Interviewer: The target is an ABM domain-containing protein: MEKTIQHSVLIKIPEGRLEEFKQIATEVLKLVREKDTETLKYDWFLNSDQTECEIHEEYKSSEAIMKHVTNLGGTLQKLLTDFPSERFAVYGDPSPQLQEMLKGVGAKFYTFFQGLD

The starting design is a 65-residue minibinder: SMTREERKAQQQRRMKHLIGIIESLIRQITEVIEDGGGDRERLDQLLLELAFTIYLLIIVARIKV

Computed backbone of the complex, before any changes:
């Protein structure tokens, strides 16, 4: 069984654009809820002054990540082009193909070291 | 912090990286088709990877620098 892959994204929210960001973020989450059966976690966290958002994601596989993107289509594309990520991080053992693709967006990769289980 | 010229250079390097992957995927897809196209699972996987890589290229290309 392929182990899950976790992903985190940090987005800085420009002054004056918080409500715009929240609107598209809600639309994205709705699409994930409706369309993605292999997305295991898709949690959004705002810092105290709501100038930054972290999205913490978990997927069943490398294929699930690619399917998530195609399933959400232009809505996810609009989020990430209008509010570019400051940091992409990937945790686990993504396929070599996925690693090469995500290098193209500057992702950092972390392999499992230890955990409670 | 990065200058505008450094951000533009980074964007161009990232686009070149993604374009190289797209070119490789197109060659692999062509090979599957020329071999008769019977390996449907490999073709489907390559097409998914192509769509994902194009998506990443669009994101990188649209970042305002």
């Amino acid at each position: 069984m392929e182990k899950t892959i976790q992903h985190s994204v940090l987005i800085k929210i420009p002054e004056g654009r918080l409500e715009e960001f929240k609107q598209i973020a809600t639309e994205v989450l709705k699409l994930v809820r409706e369309k993605d059966t292999e997305t295991l976690k898709y949690d959004w966290f705002l810092n105290s002054d709501q100038t930054e958002c972290e999205i913490h994601e978990e997927y069943k596989s490398s294929e699930a990540i690619m399917k998530h993107v195609t399933n959400l289509g232009g809505t996810l594309q609009k989020l990430l082009t209008d509010f570019p990520s400051e940091r992409f991080a990937v945790y686990g053992d993504p396929s070599p193909q996925l690693q090469e693709m995500l290098k193209g967006v500057g992702a950092k990769f972390y392999t499992f070291f230890q955990g409670l289980d | 912090s990065m200058t505008r010229e450094e951000r533009k250079a980074q964007q161009q390097r990232r686009m070149k990286h993604l374009i190289g992957i797209i070119e490789s995927l197109i060659r692999q897809i062509t090979e599957v088709i020329e071999d008769g196209g019977g390996d449907r699972e490999r073709l489907d996987q390559l097409l998914l990877e192509l769509a994902f890589t194009i998506y990443l290229l669009i994101i990188v290309a649209r970042i305002k620098v």

Where do they meet?

Designer: On a mostly helical surface. The binder's first helix lies against the target from Glu100 to Val105, and its second covers target residues including Met66, Val69, Gln77, Leu80 and Met101. Every structure and binding change here comes from a model's prediction of the interface, not from measurement.

Interviewer: The first step is Tyr55Leu, in the second helix, where the tyrosine touches target Val69, Leu76 and Gln77. What happens?

Designer: The design is more likely to bind, by the model, and becomes the current lead. Leucine keeps target Val69 and Gln77 and trades Leu76 for Gly73. A large ring appears unnecessary here.

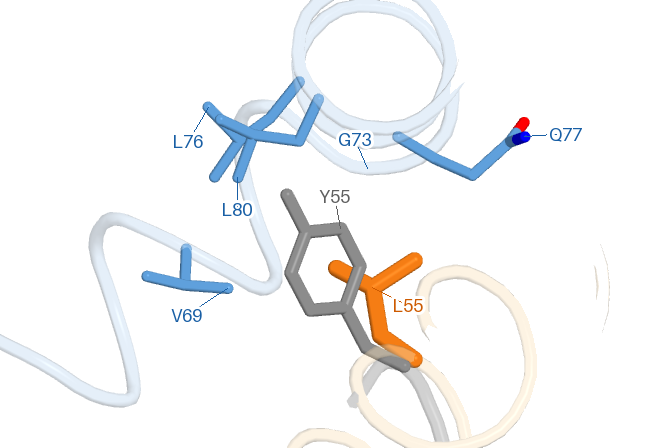
Tyr55Leu, with the old side chain gray, the new one orange, and target residues including Val69, Gly73 and Gln77 blue. The close-ups each come from a single predicted structure, whose polar contacts are dashed; the text follows the consensus of the predictions, so the two can differ.

Interviewer: Binder Leu56 rests against target Met101 and Val105. What about Leu56Phe?

Designer: Predicted binding becomes far less likely. The ring keeps target Val105 and reaches Val69, but loses Met101. With binder Phe52 one turn away, it may lack room to settle.

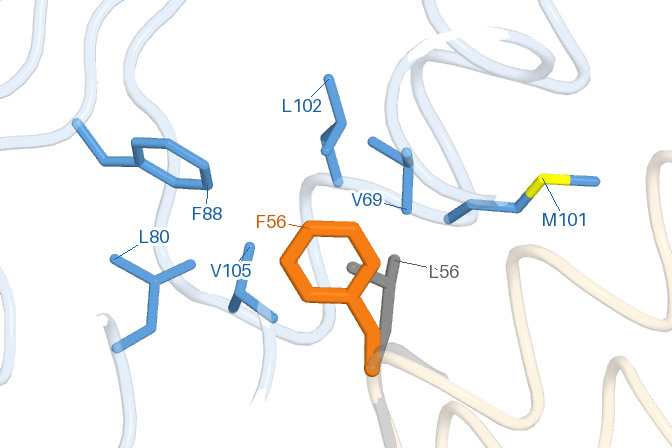
Leu56Phe near target Val69, Met101 and Val105.

Interviewer: And Leu55His, where leucine meets target Val69, Gly73 and Gln77?

Designer: It is about as likely to bind, by the model, so leucine stays. Histidine loses target Gln77 while binder Leu48 picks up target Glu63, perhaps an even trade.

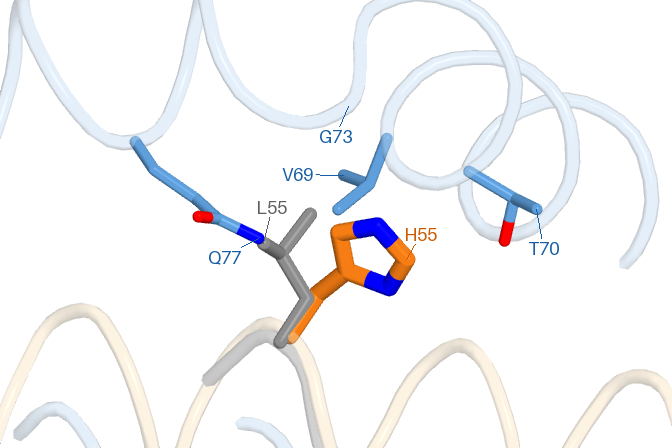
Leu55His beside target Val69, Gly73 and Gln77.

Interviewer: What does Leu55Phe do at that same spot?

Designer: The prediction hardly moves, and the lead is unchanged. The ring touches target Val69, Leu76, Gln77 and Leu80, while binder Ile63 loses target Pro84. This position seems to tolerate several shapes.

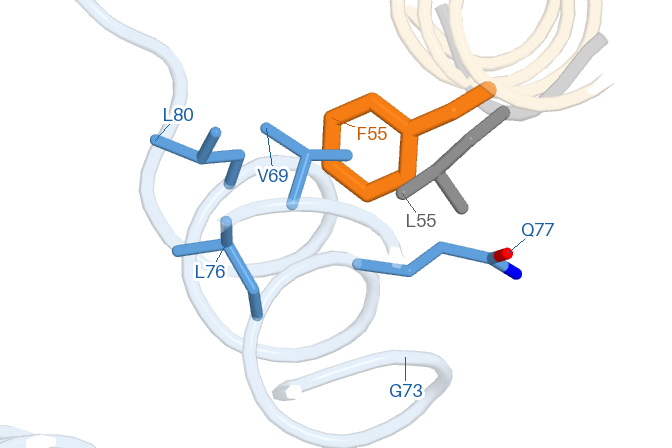
Leu55Phe with target Val69, Leu76, Gln77 and Leu80.

Interviewer: Binder Leu48 lies against target Met66, Lys67 and Thr70. How does Leu48His fare?

Designer: It is no more or less likely to bind, by the model, and is not kept. Histidine retains those neighbours and hydrogen bonds to target Thr70 and the Met66 backbone. Those bonds may only repay the cost of shedding water.

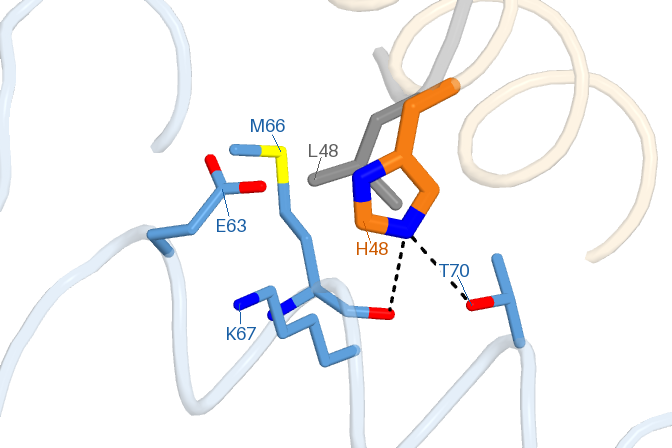
Leu48His beside target Met66, Lys67 and Thr70.

Interviewer: What about Leu56Tyr, replacing the leucine on target Met101 and Val105?

Designer: The model makes it far less likely to bind. Tyrosine reaches target Val69, Phe88 and Leu102 and keeps Val105, but leaves Met101. Again, a ring beside binder Phe52 may be crowded.

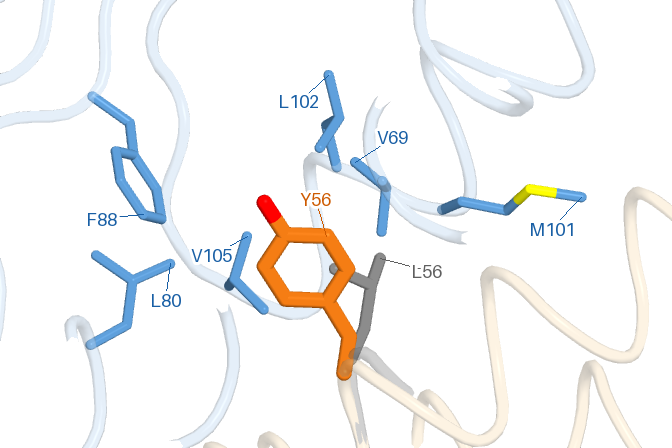
Leu56Tyr among target Val69, Phe88, Leu102 and Val105.

Interviewer: In the first helix, binder Leu18 sits on target Gly104. What does Leu18Thr do?

Designer: It lowers the predicted chance of binding. Threonine only grazes that glycine, and is probably too short to cover the exposed backbone there.

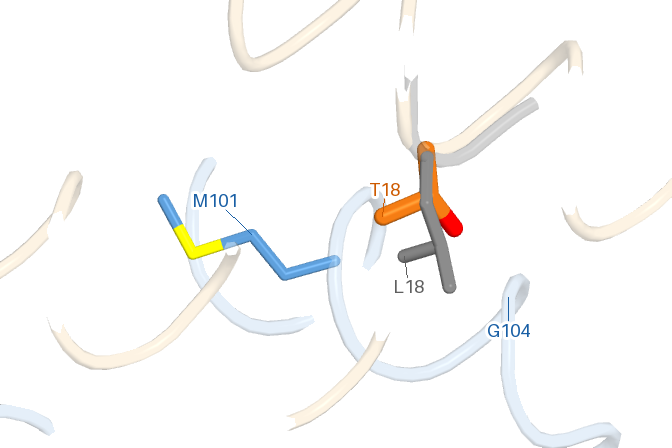
Leu18Thr near target Met101 and Gly104.

Interviewer: Binder Phe52 contacts target Met66, Val69, Leu98, Met101 and Leu102. How about Phe52Tyr?

Designer: That is less likely to bind, by the model. The contact with target Leu102 goes, and the added hydroxyl probably suits these nonpolar surroundings poorly.

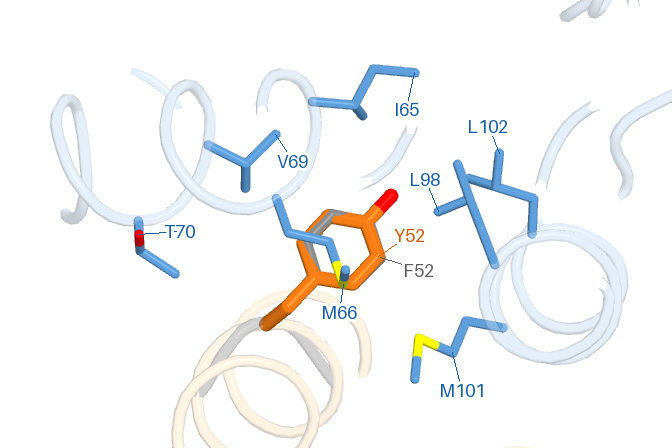
Phe52Tyr among target Met66, Leu98, Met101 and Leu102.

Interviewer: And Phe52Val, in the same surroundings?

Designer: This is more likely to bind, by the model, and becomes the current lead. Valine keeps target Met66, Val69 and Met101 while giving up Leu98 and Leu102. Contacts alone don't explain the gain, though less bulk may let the helix seat more easily.

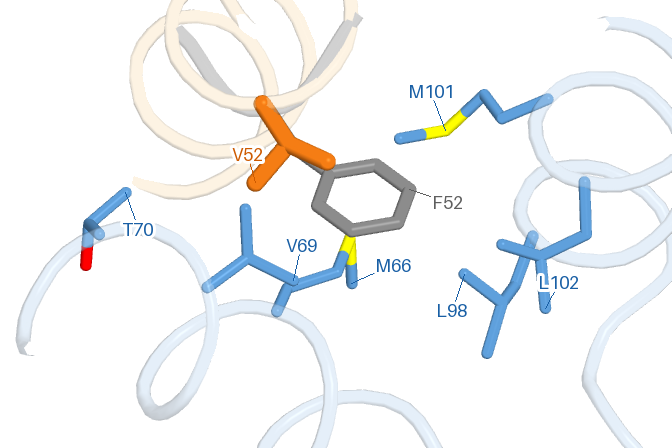
Phe52Val with target Met66, Val69 and Met101.

Interviewer: Next is Leu56Phe + Ile59Ser + Arg62Asn. On the target, the leucine touches Met101 and Val105, the isoleucine Gln77 and Leu80, and the arginine Thr81. What follows?

Designer: Predicted binding becomes more likely, and all three enter the current lead. Binder Phe56 spans target Val69, Leu80, Met101, Leu102 and Val105. Serine keeps isoleucine's partners and adds a backbone hydrogen bond to target Thr81, while asparagine only brushes the surface. Binder Val52 plausibly leaves room for the ring, but no single replacement can take the credit.

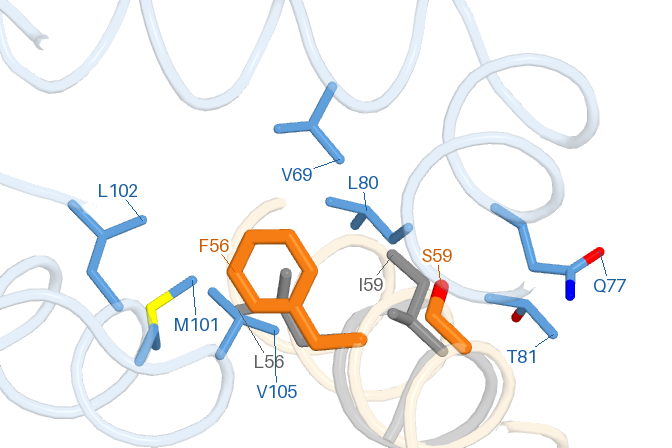
Leu56Phe + Ile59Ser with target Val69, Leu80, Thr81 and Met101.

Interviewer: What about Leu55Phe + Phe56Tyr + Ile58Asn? The leucine meets target Val69, Gly73 and Gln77, the phenylalanine fills that hydrophobic patch, and the isoleucine touches target Gln77.

Designer: The combination is less likely to bind, by the model. Binder Phe55 reaches target Leu76 and Leu80, and the asparagine hydrogen bonds to target Gln77, but the tyrosine loses target Val69 and Leu80. The adjacent rings may compete, although the effects can't be separated.

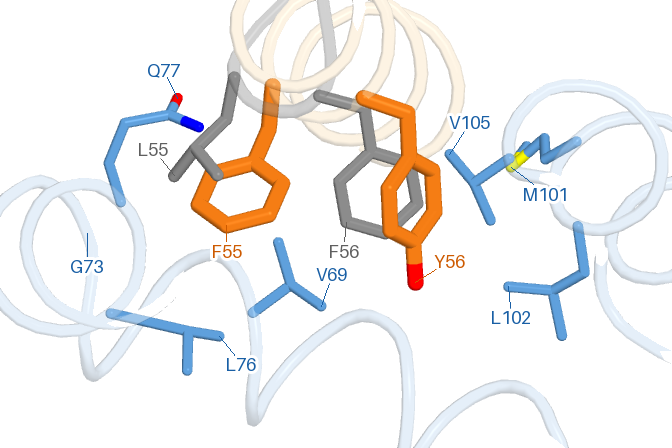
Leu55Phe + Phe56Tyr near target Val69, Leu76, Gln77 and Met101.

Interviewer: Back at the leucine over target Gly104, how does Leu18Tyr do?

Designer: Its modelled chance of binding falls. Tyrosine hydrogen bonds to the backbone of target Met101 and Val105, but binder His17, Ile21 and Phe56 lose target Lys103, Met101 and Val69, respectively. Its bulk may shift the surrounding packing.

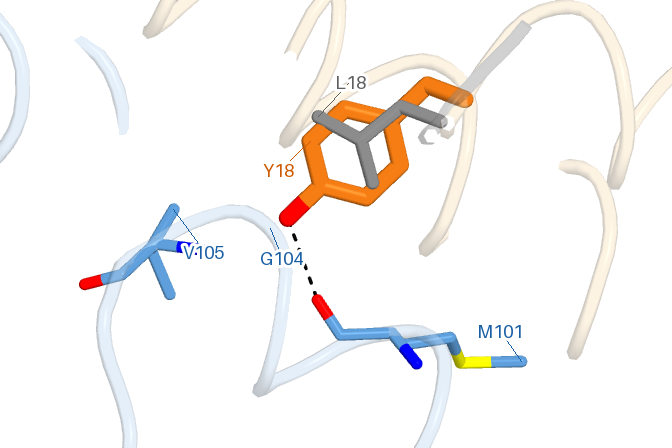
Leu18Tyr beside target Met101, Gly104 and Val105.

Interviewer: Binder Val52 touches target Met66, Val69 and Met101. What does Val52Phe do now?

Designer: The design is far less likely to bind, by the model. The ring regains target Leu98 and Leu102, but binder Phe56 loses target Met101, and binder Ser59 loses target Gln77 and Leu80. This supports the idea that rings at 52 and 56 crowd each other.

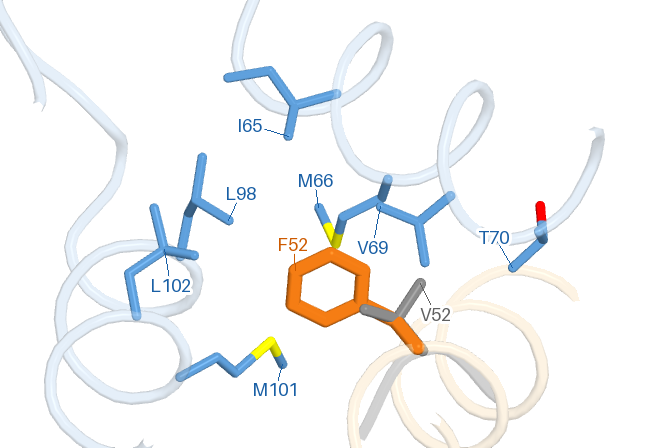
Val52Phe among target Met66, Val69, Leu98 and Leu102.

Interviewer: And Glu31Gln, at a first-helix position with no lasting target contact?

Designer: Predicted binding is about as likely, so glutamate stays. Glutamine doesn't engage the target either, suggesting this charge matters little.

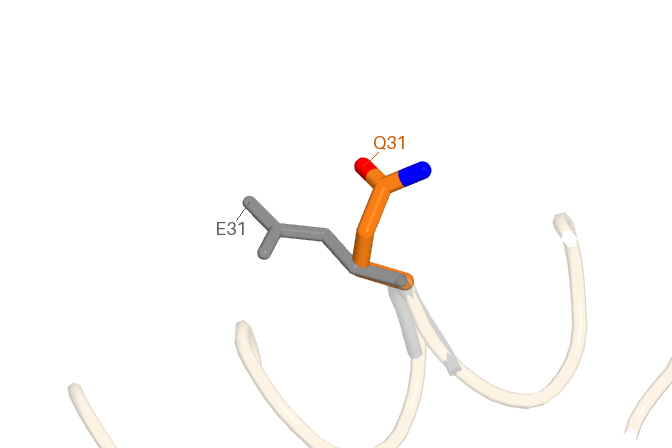
Glu31Gln, with no target residue close enough to show.

Interviewer: Consider Leu48Met + Ser59Leu + Asn62Ser. The leucine touches target Met66, the serine meets target Gln77, Leu80 and Thr81, and the asparagine skims the surface.

Designer: Together they make binding less likely, by the model. Methionine adds target Lys67, and binder Ser62 stays marginal. Position 59's backbone hydrogen bond moves from target Thr81 to Gln77. Binder Phe56 loses target Leu80, and binder Ile63 loses target Thr81 and Pro84. Bulk at 59 may displace this end of the helix, though that replacement isn't isolated.

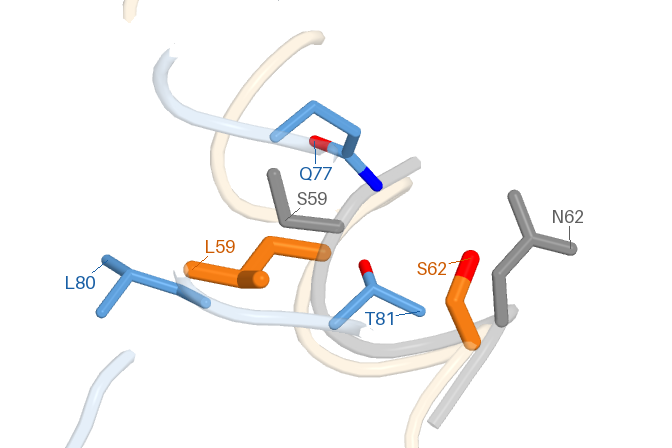
Ser59Leu + Asn62Ser near target Gln77, Leu80 and Thr81.

Interviewer: Binder Ile58 leans on target Gln77. What about Ile58Gln?

Designer: The model sees little difference, and isoleucine remains. Glutamine makes only glancing contact with target Gln77 and Thr81, so packing here probably contributes little.

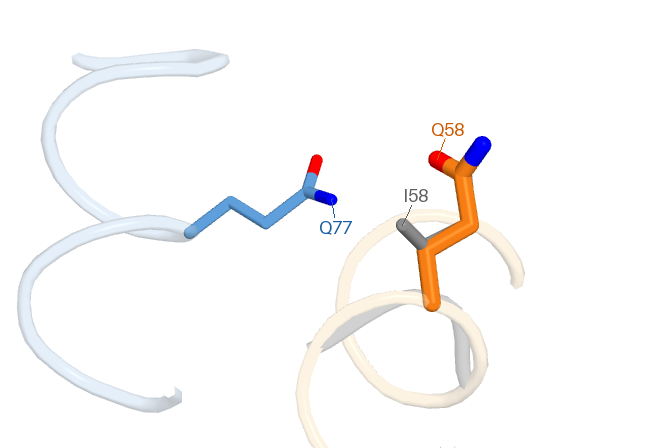
Ile58Gln beside target Gln77.

Interviewer: How about His17Tyr + Leu18Tyr + Phe56Val? The histidine touches target Lys103 and hydrogen bonds to the Glu100 backbone, the leucine covers target Gly104, and the phenylalanine occupies the hydrophobic patch.

Designer: That variant is far less likely to bind, by the model. Both tyrosines hydrogen bond to target backbone, but valine scarcely reaches target Gln77 and Val105. Emptying the patch is a likely cause, although Leu18Tyr also hurts on its own.

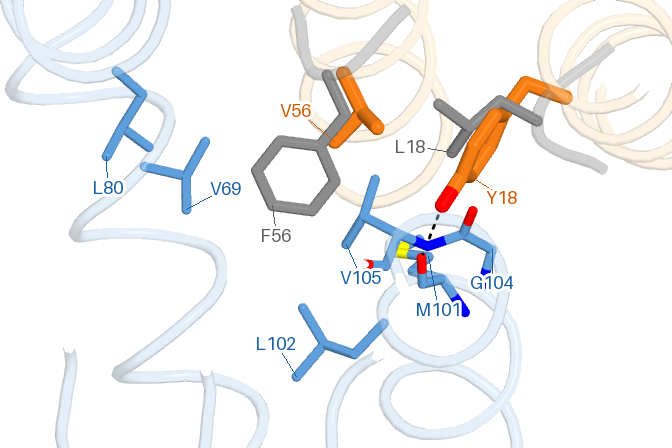
Leu18Tyr + Phe56Val with target Leu80, Met101, Gly104 and Val105.

Interviewer: Binder Glu23, in the first helix, has no stable target partner. What does Glu23Gln change?

Designer: Predicted binding is essentially unchanged, as is the lead. Glutamine finds no partner either, which probably explains it.

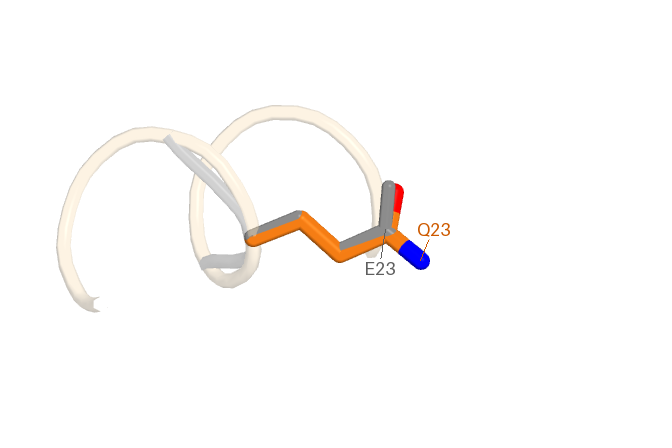
Glu23Gln, with no target residue near enough to draw.

Interviewer: And Ser59Ile + Asn62Arg + Ile63Ala? The serine meets target Gln77, Leu80 and Thr81, the asparagine hardly engages, and the isoleucine, in a loop, rests on target Thr81 and Pro84.

Designer: It is less likely to bind, by the model. Position 59 loses its hydrogen bond, arginine only grazes the target, alanine makes no lasting contact, and binder Phe56 loses target Leu80. Either bulk at 59 or lost packing at 63 could be responsible.

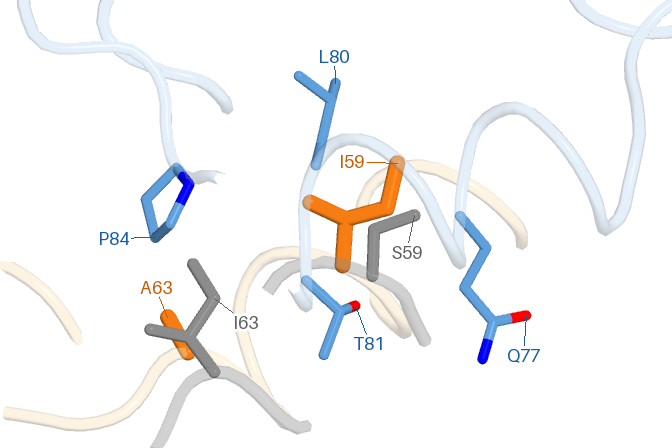
Ser59Ile + Ile63Ala near target Gln77, Leu80, Thr81 and Pro84.

Interviewer: Which design comes out best overall?

Designer: The one carrying Phe52Val + Tyr55Leu + Leu56Phe + Ile59Ser + Arg62Asn. By the model, it is far more likely to bind than the start, and its interface is confidently predicted. Its sequence is: SMTREERKAQQQRRMKHLIGIIESLIRQITEVIEDGGGDRERLDQLLLELAVTILFLISVANIKV

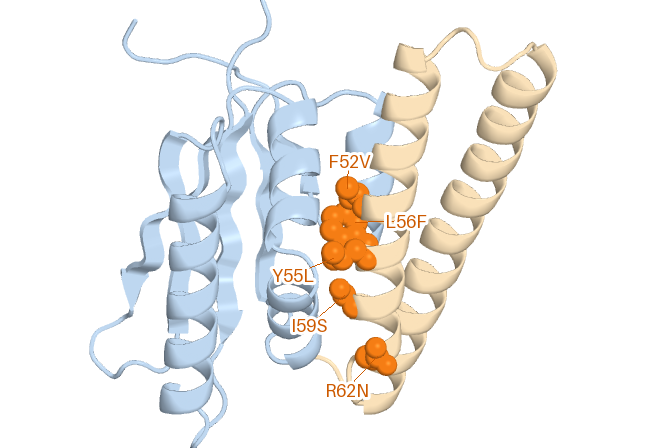
The final complex, with the target pale blue, the binder pale orange, and side chains that differ from the start as orange spheres.

Interviewer: What does this target want from a binder?

Designer: The predictions favor well-fitted hydrophobic packing: phenylalanine at binder position 56, spanning target Val69, Leu80, Met101, Leu102 and Val105, with a compact valine at 52. Leucine suits binder position 55, where histidine and phenylalanine do about as well as single replacements. At binder position 18, leucine covers target Gly104 and outperforms both threonine and tyrosine.

Around that core, binder His17, Ile21, Leu48 and Glu49 line the interface. Binder Ser59 and Ile63 are favored near target Thr81, though that evidence comes only from combined replacements. The predictions argue against rings at both 52 and 56, against leaving the hydrophobic patch unfilled, and against adding hydrogen bonds at the expense of nearby packing.